User: The target is a bacterial DUF3768 domain-containing protein.

Target sequence: MQRIRIIRELNDQLRQYGIGGKVYITSGIQALEEWLGRAIITTVREFDQFDQSNDPYGEHDMGAVDVAGTKAMWKIDYYDPSITYASDDPADPQKTVRVLTIMLADEY

Starting nanobody, numbered sequentially along the chain: EVQLVESGGRLVRTGGSLRLSCAASGFTSSIIAMGWFRQAPGKEREVVAAILSGSGSTTHASFVKGRFTISRDNAKNTVYLQMNSLKPEDTAVYYCAAMADDPDDLVPEFEYWGQGTQVTVSS

Reply: All structures and binding effects here come from computational prediction, not laboratory measurement.

User: The first mutant combines Gly54→Arg in CDR2 with Val107→Tyr in CDR3. Gly54 has no stable contact, while Val107 rests against target Val23 and Ile25. Does this favour binding or disfavour it?

Reply: It is predicted to favour it, and becomes the baseline. Tyr107 hydrogen-bonds to the target backbone at Leu14, Arg15 and Gly18, and nestles against Gly18, Val23, Ile41, Arg45 and Ile102. Arg54 only grazes target Thr42 and Glu46. The tyrosine plausibly fills more space while anchoring its hydroxyl, though neither mutation is tested alone.

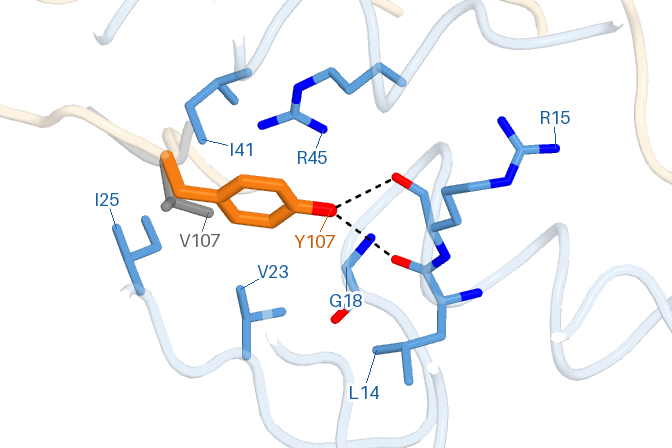
Val107→Tyr, with the old side chain gray, the new one orange, and target residues including Leu14, Arg15, Gly18 and Val23 blue. Each close-up shows one of several predicted models, with close polar atoms joined by dashes; only those that persist from model to model count as bonds in the text.

User: Binder Ser57 and Asp102 make backbone hydrogen bonds to target Tyr17 and Arg38, respectively. Identify the impact of Ser57→Gly with Asp102→Tyr.

Reply: Predicted binding strength decreases. Both bonds survive, but binder Ala50 and Leu52 lose their backbone bonds to target Tyr17. Glycine may make CDR2 too flexible.

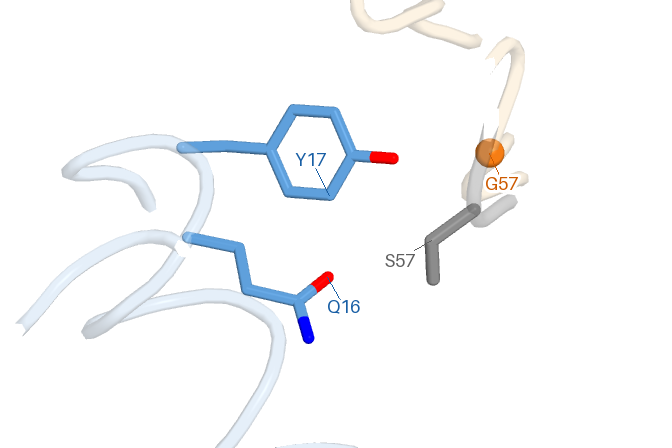
Ser57→Gly beside target Gln16 and Tyr17.

User: Binder Tyr107 occupies the site around target Gly18, and binder Phe110 lies against target Tyr17 and Ile19. Is Tyr107→Asp with Phe110→Leu likely to be harmful?

Reply: Yes, it is predicted to be very harmful. No reliable binding arrangement emerges, perhaps because replacing both aromatic rings removes too much packing surface.

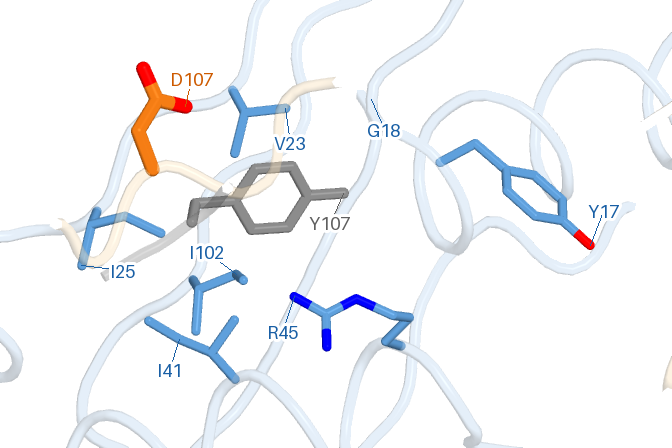
Tyr107→Asp with target Gly18, Val23, Ile41 and Arg45.

User: Binder Ser57 bonds through its backbone to target Tyr17, and binder Pro103 brushes target Glu34 and Arg38. Briefly: Ser57→Leu plus Pro103→Glu, and binding?

Reply: The pair impairs predicted binding. Leu57 keeps its bond and Glu103 adds a backbone bond to target Arg38, so the contacts do not explain the decline.

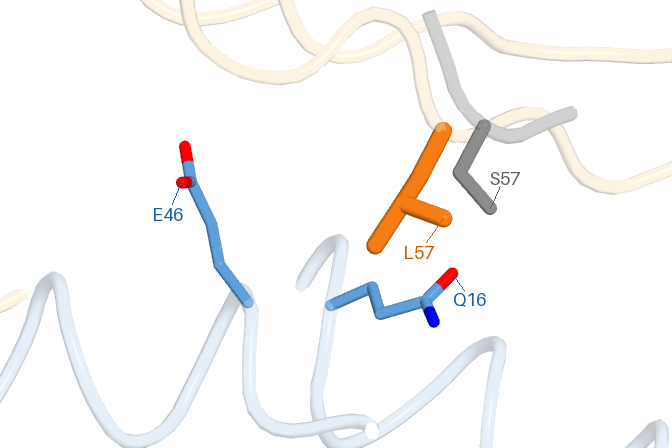
Ser57→Leu beside target Gln16 and Glu46.

User: In CDR3, Asp101 forms a salt bridge with target Arg38, which binder Asp105 only skims. Does Asp101→Glu with Asp105→Asn make the association less stable?

Reply: No, the modelled association becomes more stable, and both mutations join the baseline. Glu101 only grazes target Arg38, and Asn105 has no lasting contact. Binder Ile32 replaces Met99 and Pro108 against target Arg45, and binder Tyr107 reaches target Ile25. With a salt bridge lost, the gain has no clear explanation.

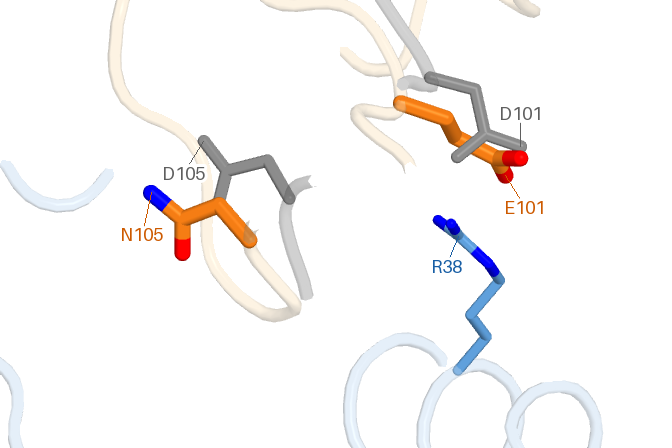
Asp101→Glu and Asp105→Asn with target Arg38.

User: In CDR2, Ala50 and Thr59 both lean on target Tyr17. Ala50 also makes a backbone bond to it, and Thr59 hydrogen-bonds to target Gln13. Does Ala50→Thr with Thr59→Ile favour binding or disfavour it?

Reply: It strongly disfavours it in the prediction. Both residues leave target Tyr17: Thr50 just reaches target Ile19, and Ile59 meets target Leu10 and Gln13 without the hydrogen bond. The added bulk may not fit around the tyrosine.

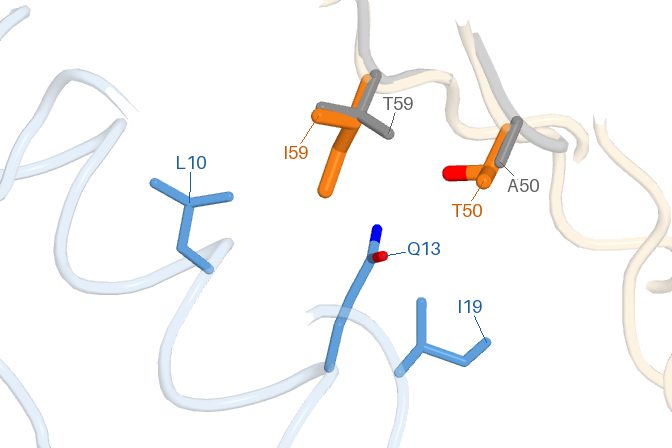
Ala50→Thr and Thr59→Ile with target Leu10, Gln13 and Ile19, the old binder overlaid on the new pose.

User: Binder Arg54 now rests on target Thr42 and Glu46, while binder Thr59 contacts target Gln13 and Tyr17. Identify the impact of Arg54→Glu with Thr59→Ile.

Reply: Computed binding strength decreases. Ile59 keeps the packing but cannot hydrogen-bond to target Gln13, and Glu54 hardly touches its former partners. The missing hydroxyl or repulsion from target Glu46 could be responsible.

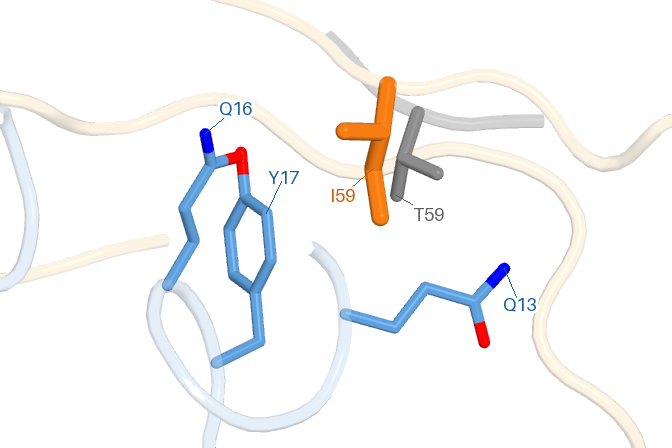
Thr59→Ile beside target Gln13, Gln16 and Tyr17.

User: In CDR3, Met99 sits against target Tyr17, and Glu109 has no consistent contact. Is Met99→Glu with Glu109→Gln likely to be harmful?

Reply: No, it is predicted to be beneficial, and this mutant becomes the baseline. Glu99 forms a salt bridge with target Arg45. Gln109 hydrogen-bonds to the target backbone at Gly18 and Gly21 and touches Val23. Binder Arg54 also gains a salt bridge with target Glu46, while contacts around target Tyr17 rearrange. Charge pairing probably helps, as may an amide that can donate hydrogen bonds where a carboxylate cannot.

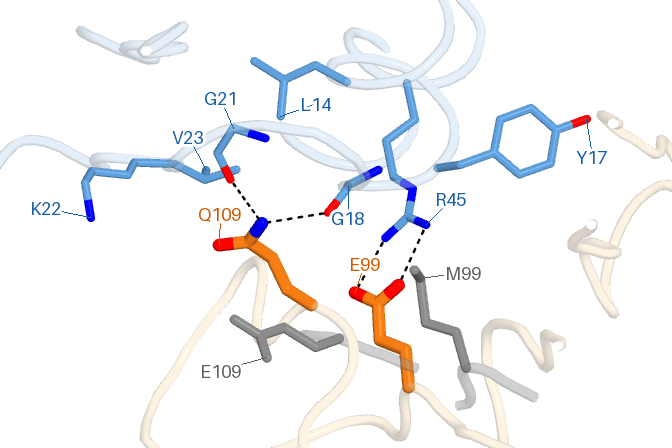
Met99→Glu and Glu109→Gln with target Tyr17, Gly18, Gly21, Val23 and Arg45.

User: Binder Arg54 contacts target Thr42 and Glu46, and binder Thr58 makes a backbone bond to target Tyr17. Briefly: Arg54→Lys plus Thr58→Tyr, and binding?

Reply: Essentially no effect is predicted, so the baseline stays. Lys54 loses the contacts, salt bridge included, while Tyr58 keeps its bond. New hydrogen bonds from binder His60 and Gln109 to target Gln13 and Val23 may compensate, or the bridge may matter little.

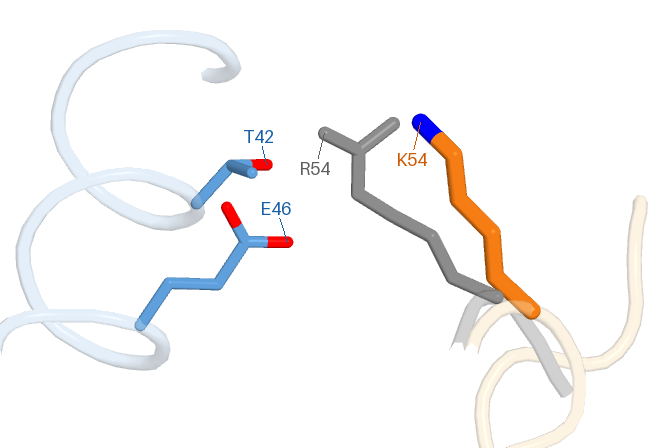
Arg54→Lys with target Thr42 and Glu46.

User: Ile32 in CDR1 grazes target Arg45, and binder Thr58 has its backbone bond to target Tyr17. Does Ile32→Gln with Thr58→Asn make the association less stable?

Reply: Yes, it is predicted to become less stable. Gln32 finds no regular partner, while Asn58 keeps the bond. Binder Phe37 and Ser57 lose contact with target Ile19 and Tyr17, but that also happens in the preceding, neutral mutant, so the cause is unclear.

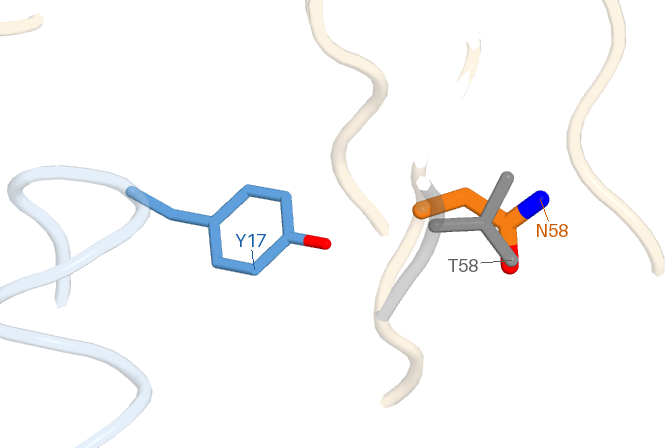
Thr58→Asn beside target Tyr17.

User: Binder Tyr107 and Gln109 both bond to the target backbone around Gly18 and touch Val23. Does Tyr107→Gln with Gln109→Met favour binding or disfavour it?

Reply: It disfavours predicted binding. Gln107 touches target Val23 and bonds to its backbone, while Met109 merely brushes target Tyr17. Losing the ring and the original hydrogen bonds probably outweighs this.

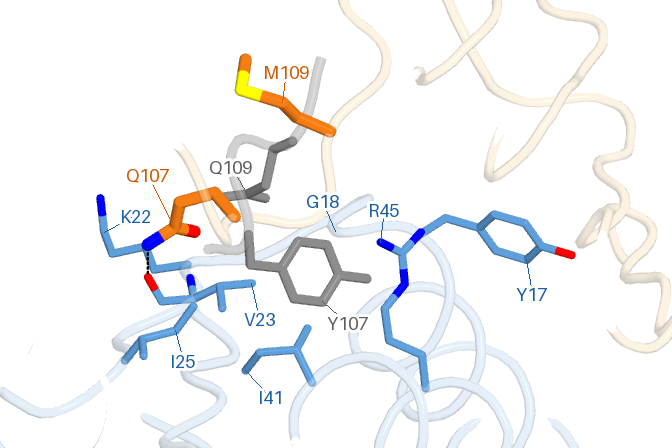
Tyr107→Gln and Gln109→Met with target Tyr17, Gly18, Val23 and Ile41.

User: Binder Pro103 skims target Glu34 and Arg38, and binder Leu106 fits against target Ile25, Gly37, Arg38 and Ile41. Is Pro103→Ile with Leu106→Lys likely to be harmful?

Reply: Yes, a large loss is expected, and the binder cannot be placed with confidence. Lysine would bring positive charge to a largely nonpolar patch beside an arginine, and removing proline may loosen CDR3.

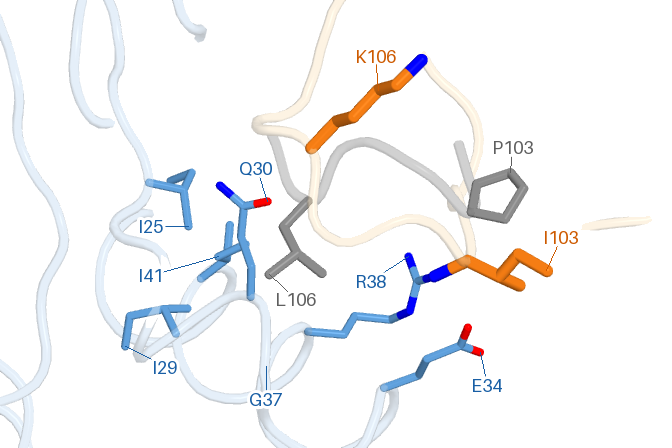
Pro103→Ile and Leu106→Lys with target Ile25, Glu34, Gly37, Arg38 and Ile41.

User: Binder Pro103 has those same light contacts, and Tyr107 bonds to the target backbone at Leu14, Arg15 and Gly18. Identify the impact of Pro103→Glu with Tyr107→Ile.

Reply: Modelled binding strength decreases, and the binder shifts. Glu103 makes a backbone bond to target Arg38, and Ile107 lies against target Val23 and Ile25, as the original valine does. Nonpolar packing alone seems a poor substitute for tyrosine's reach and hydroxyl.

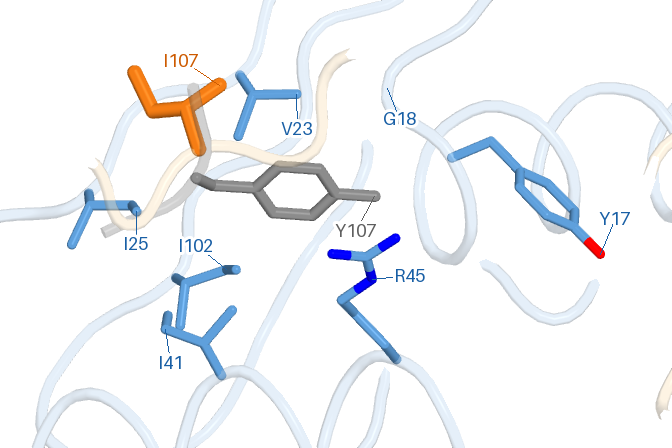
Tyr107→Ile with target Gly18, Val23, Ile25 and Ile41.

User: In CDR2, Leu52 and Thr59 press against target Tyr17, and Thr59 hydrogen-bonds to target Gln13. Briefly: Leu52→Val plus Thr59→Ser, and binding?

Reply: The pair greatly impairs predicted binding. Both still touch target Tyr17, but the bond to target Gln13 and the salt bridge to target Glu46 disappear. Smaller side chains may fit less snugly, though the contacts hardly explain so large a loss.

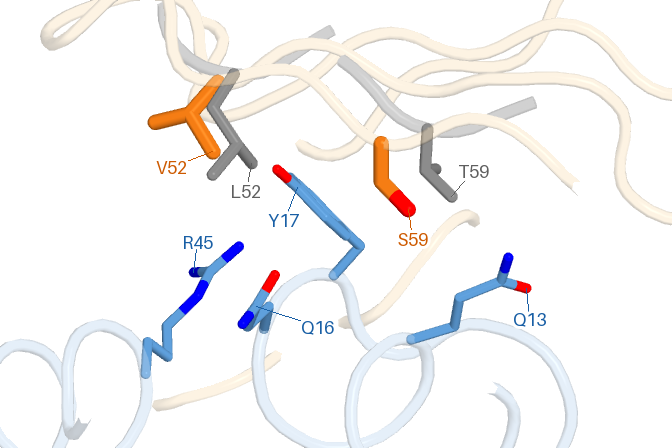
Leu52→Val and Thr59→Ser with target Gln13, Gln16, Tyr17 and Arg45.

User: Binder Ile32 lightly touches target Arg45, and binder Gln109 bonds to the target backbone at Gly18 and Gly21. Does Ile32→Trp with Gln109→Ile make the association less stable?

Reply: Yes, far less stable in the prediction, with no dependable structure for the complex. Isoleucine cannot make the amide's hydrogen bonds, and tryptophan may crowd the interface.

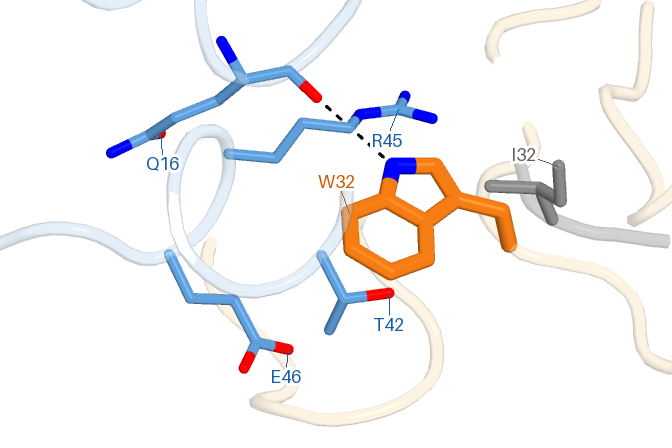
Ile32→Trp with target Gln16, Thr42, Arg45 and Glu46.

User: Binder Ser53 has no persistent contact, and binder Glu99 pairs with target Arg45. Does Ser53→Leu with Glu99→Leu favour binding or disfavour it?

Reply: It is computed to disfavour it. Leu53 gains no stable contact, and Leu99 rests against target Tyr17 and Arg45. The salt bridges to target Arg45 and Glu46 both vanish, suggesting that packing does not replace charge pairing here.

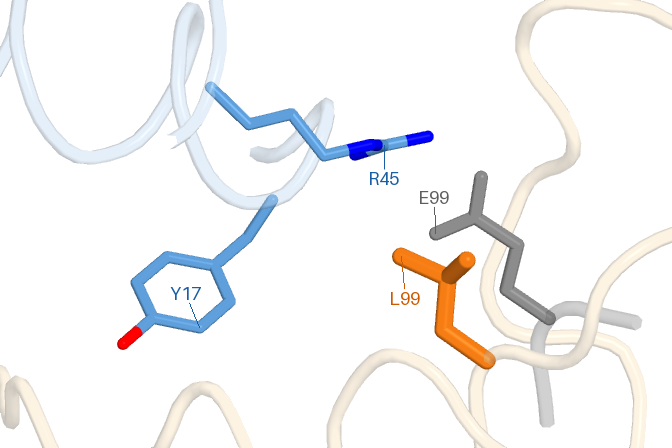
Glu99→Leu with target Tyr17 and Arg45.

User: Which design is best overall, and what does this target want from a binder?

Reply: The best carries Gly54→Arg, Met99→Glu, Asp101→Glu, Asp105→Asn, Val107→Tyr and Glu109→Gln, and its predicted binding is far better than the starting nanobody's.

Final sequence: EVQLVESGGRLVRTGGSLRLSCAASGFTSSIIAMGWFRQAPGKEREVVAAILSRSGSTTHASFVKGRFTISRDNAKNTVYLQMNSLKPEDTAVYYCAAEAEDPDNLYPQFEYWGQGTQVTVSS

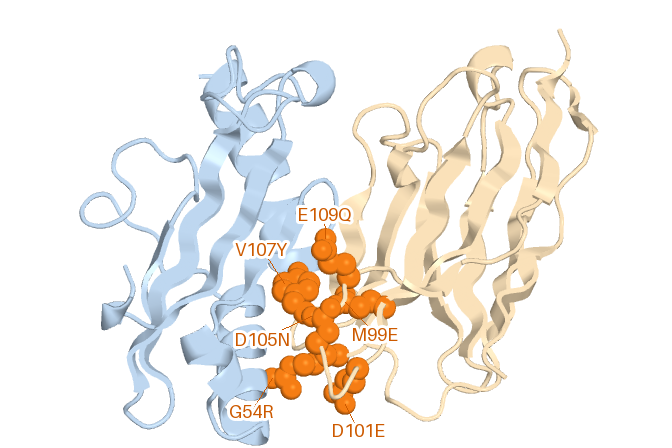
The whole final complex, with the target pale blue, the binder pale orange and side chains that differ from the start as orange spheres.

Because the mutations come in pairs, individual roles are inferred. In CDR3, the predictions favour Tyr107 and Gln109 to hydrogen-bond with the target backbone around Gly18, nonpolar Leu106 against target Ile25 and Ile41, and acidic Glu99 opposite target Arg45.

In CDR2, they favour a close fit around target Tyr17, using small Ala50, bulkier Leu52 and Thr59, whose hydroxyl reaches target Gln13. Binder Phe37, Val47 and Phe110 cover target Ile19. Binder Arg54 suits target Glu46, although that salt bridge appears dispensable.

The predictions argue against charged residues at binder positions 106 and 107, nonpolar ones at 99 and 109, and resizing the CDR2 side chains that enclose target Tyr17.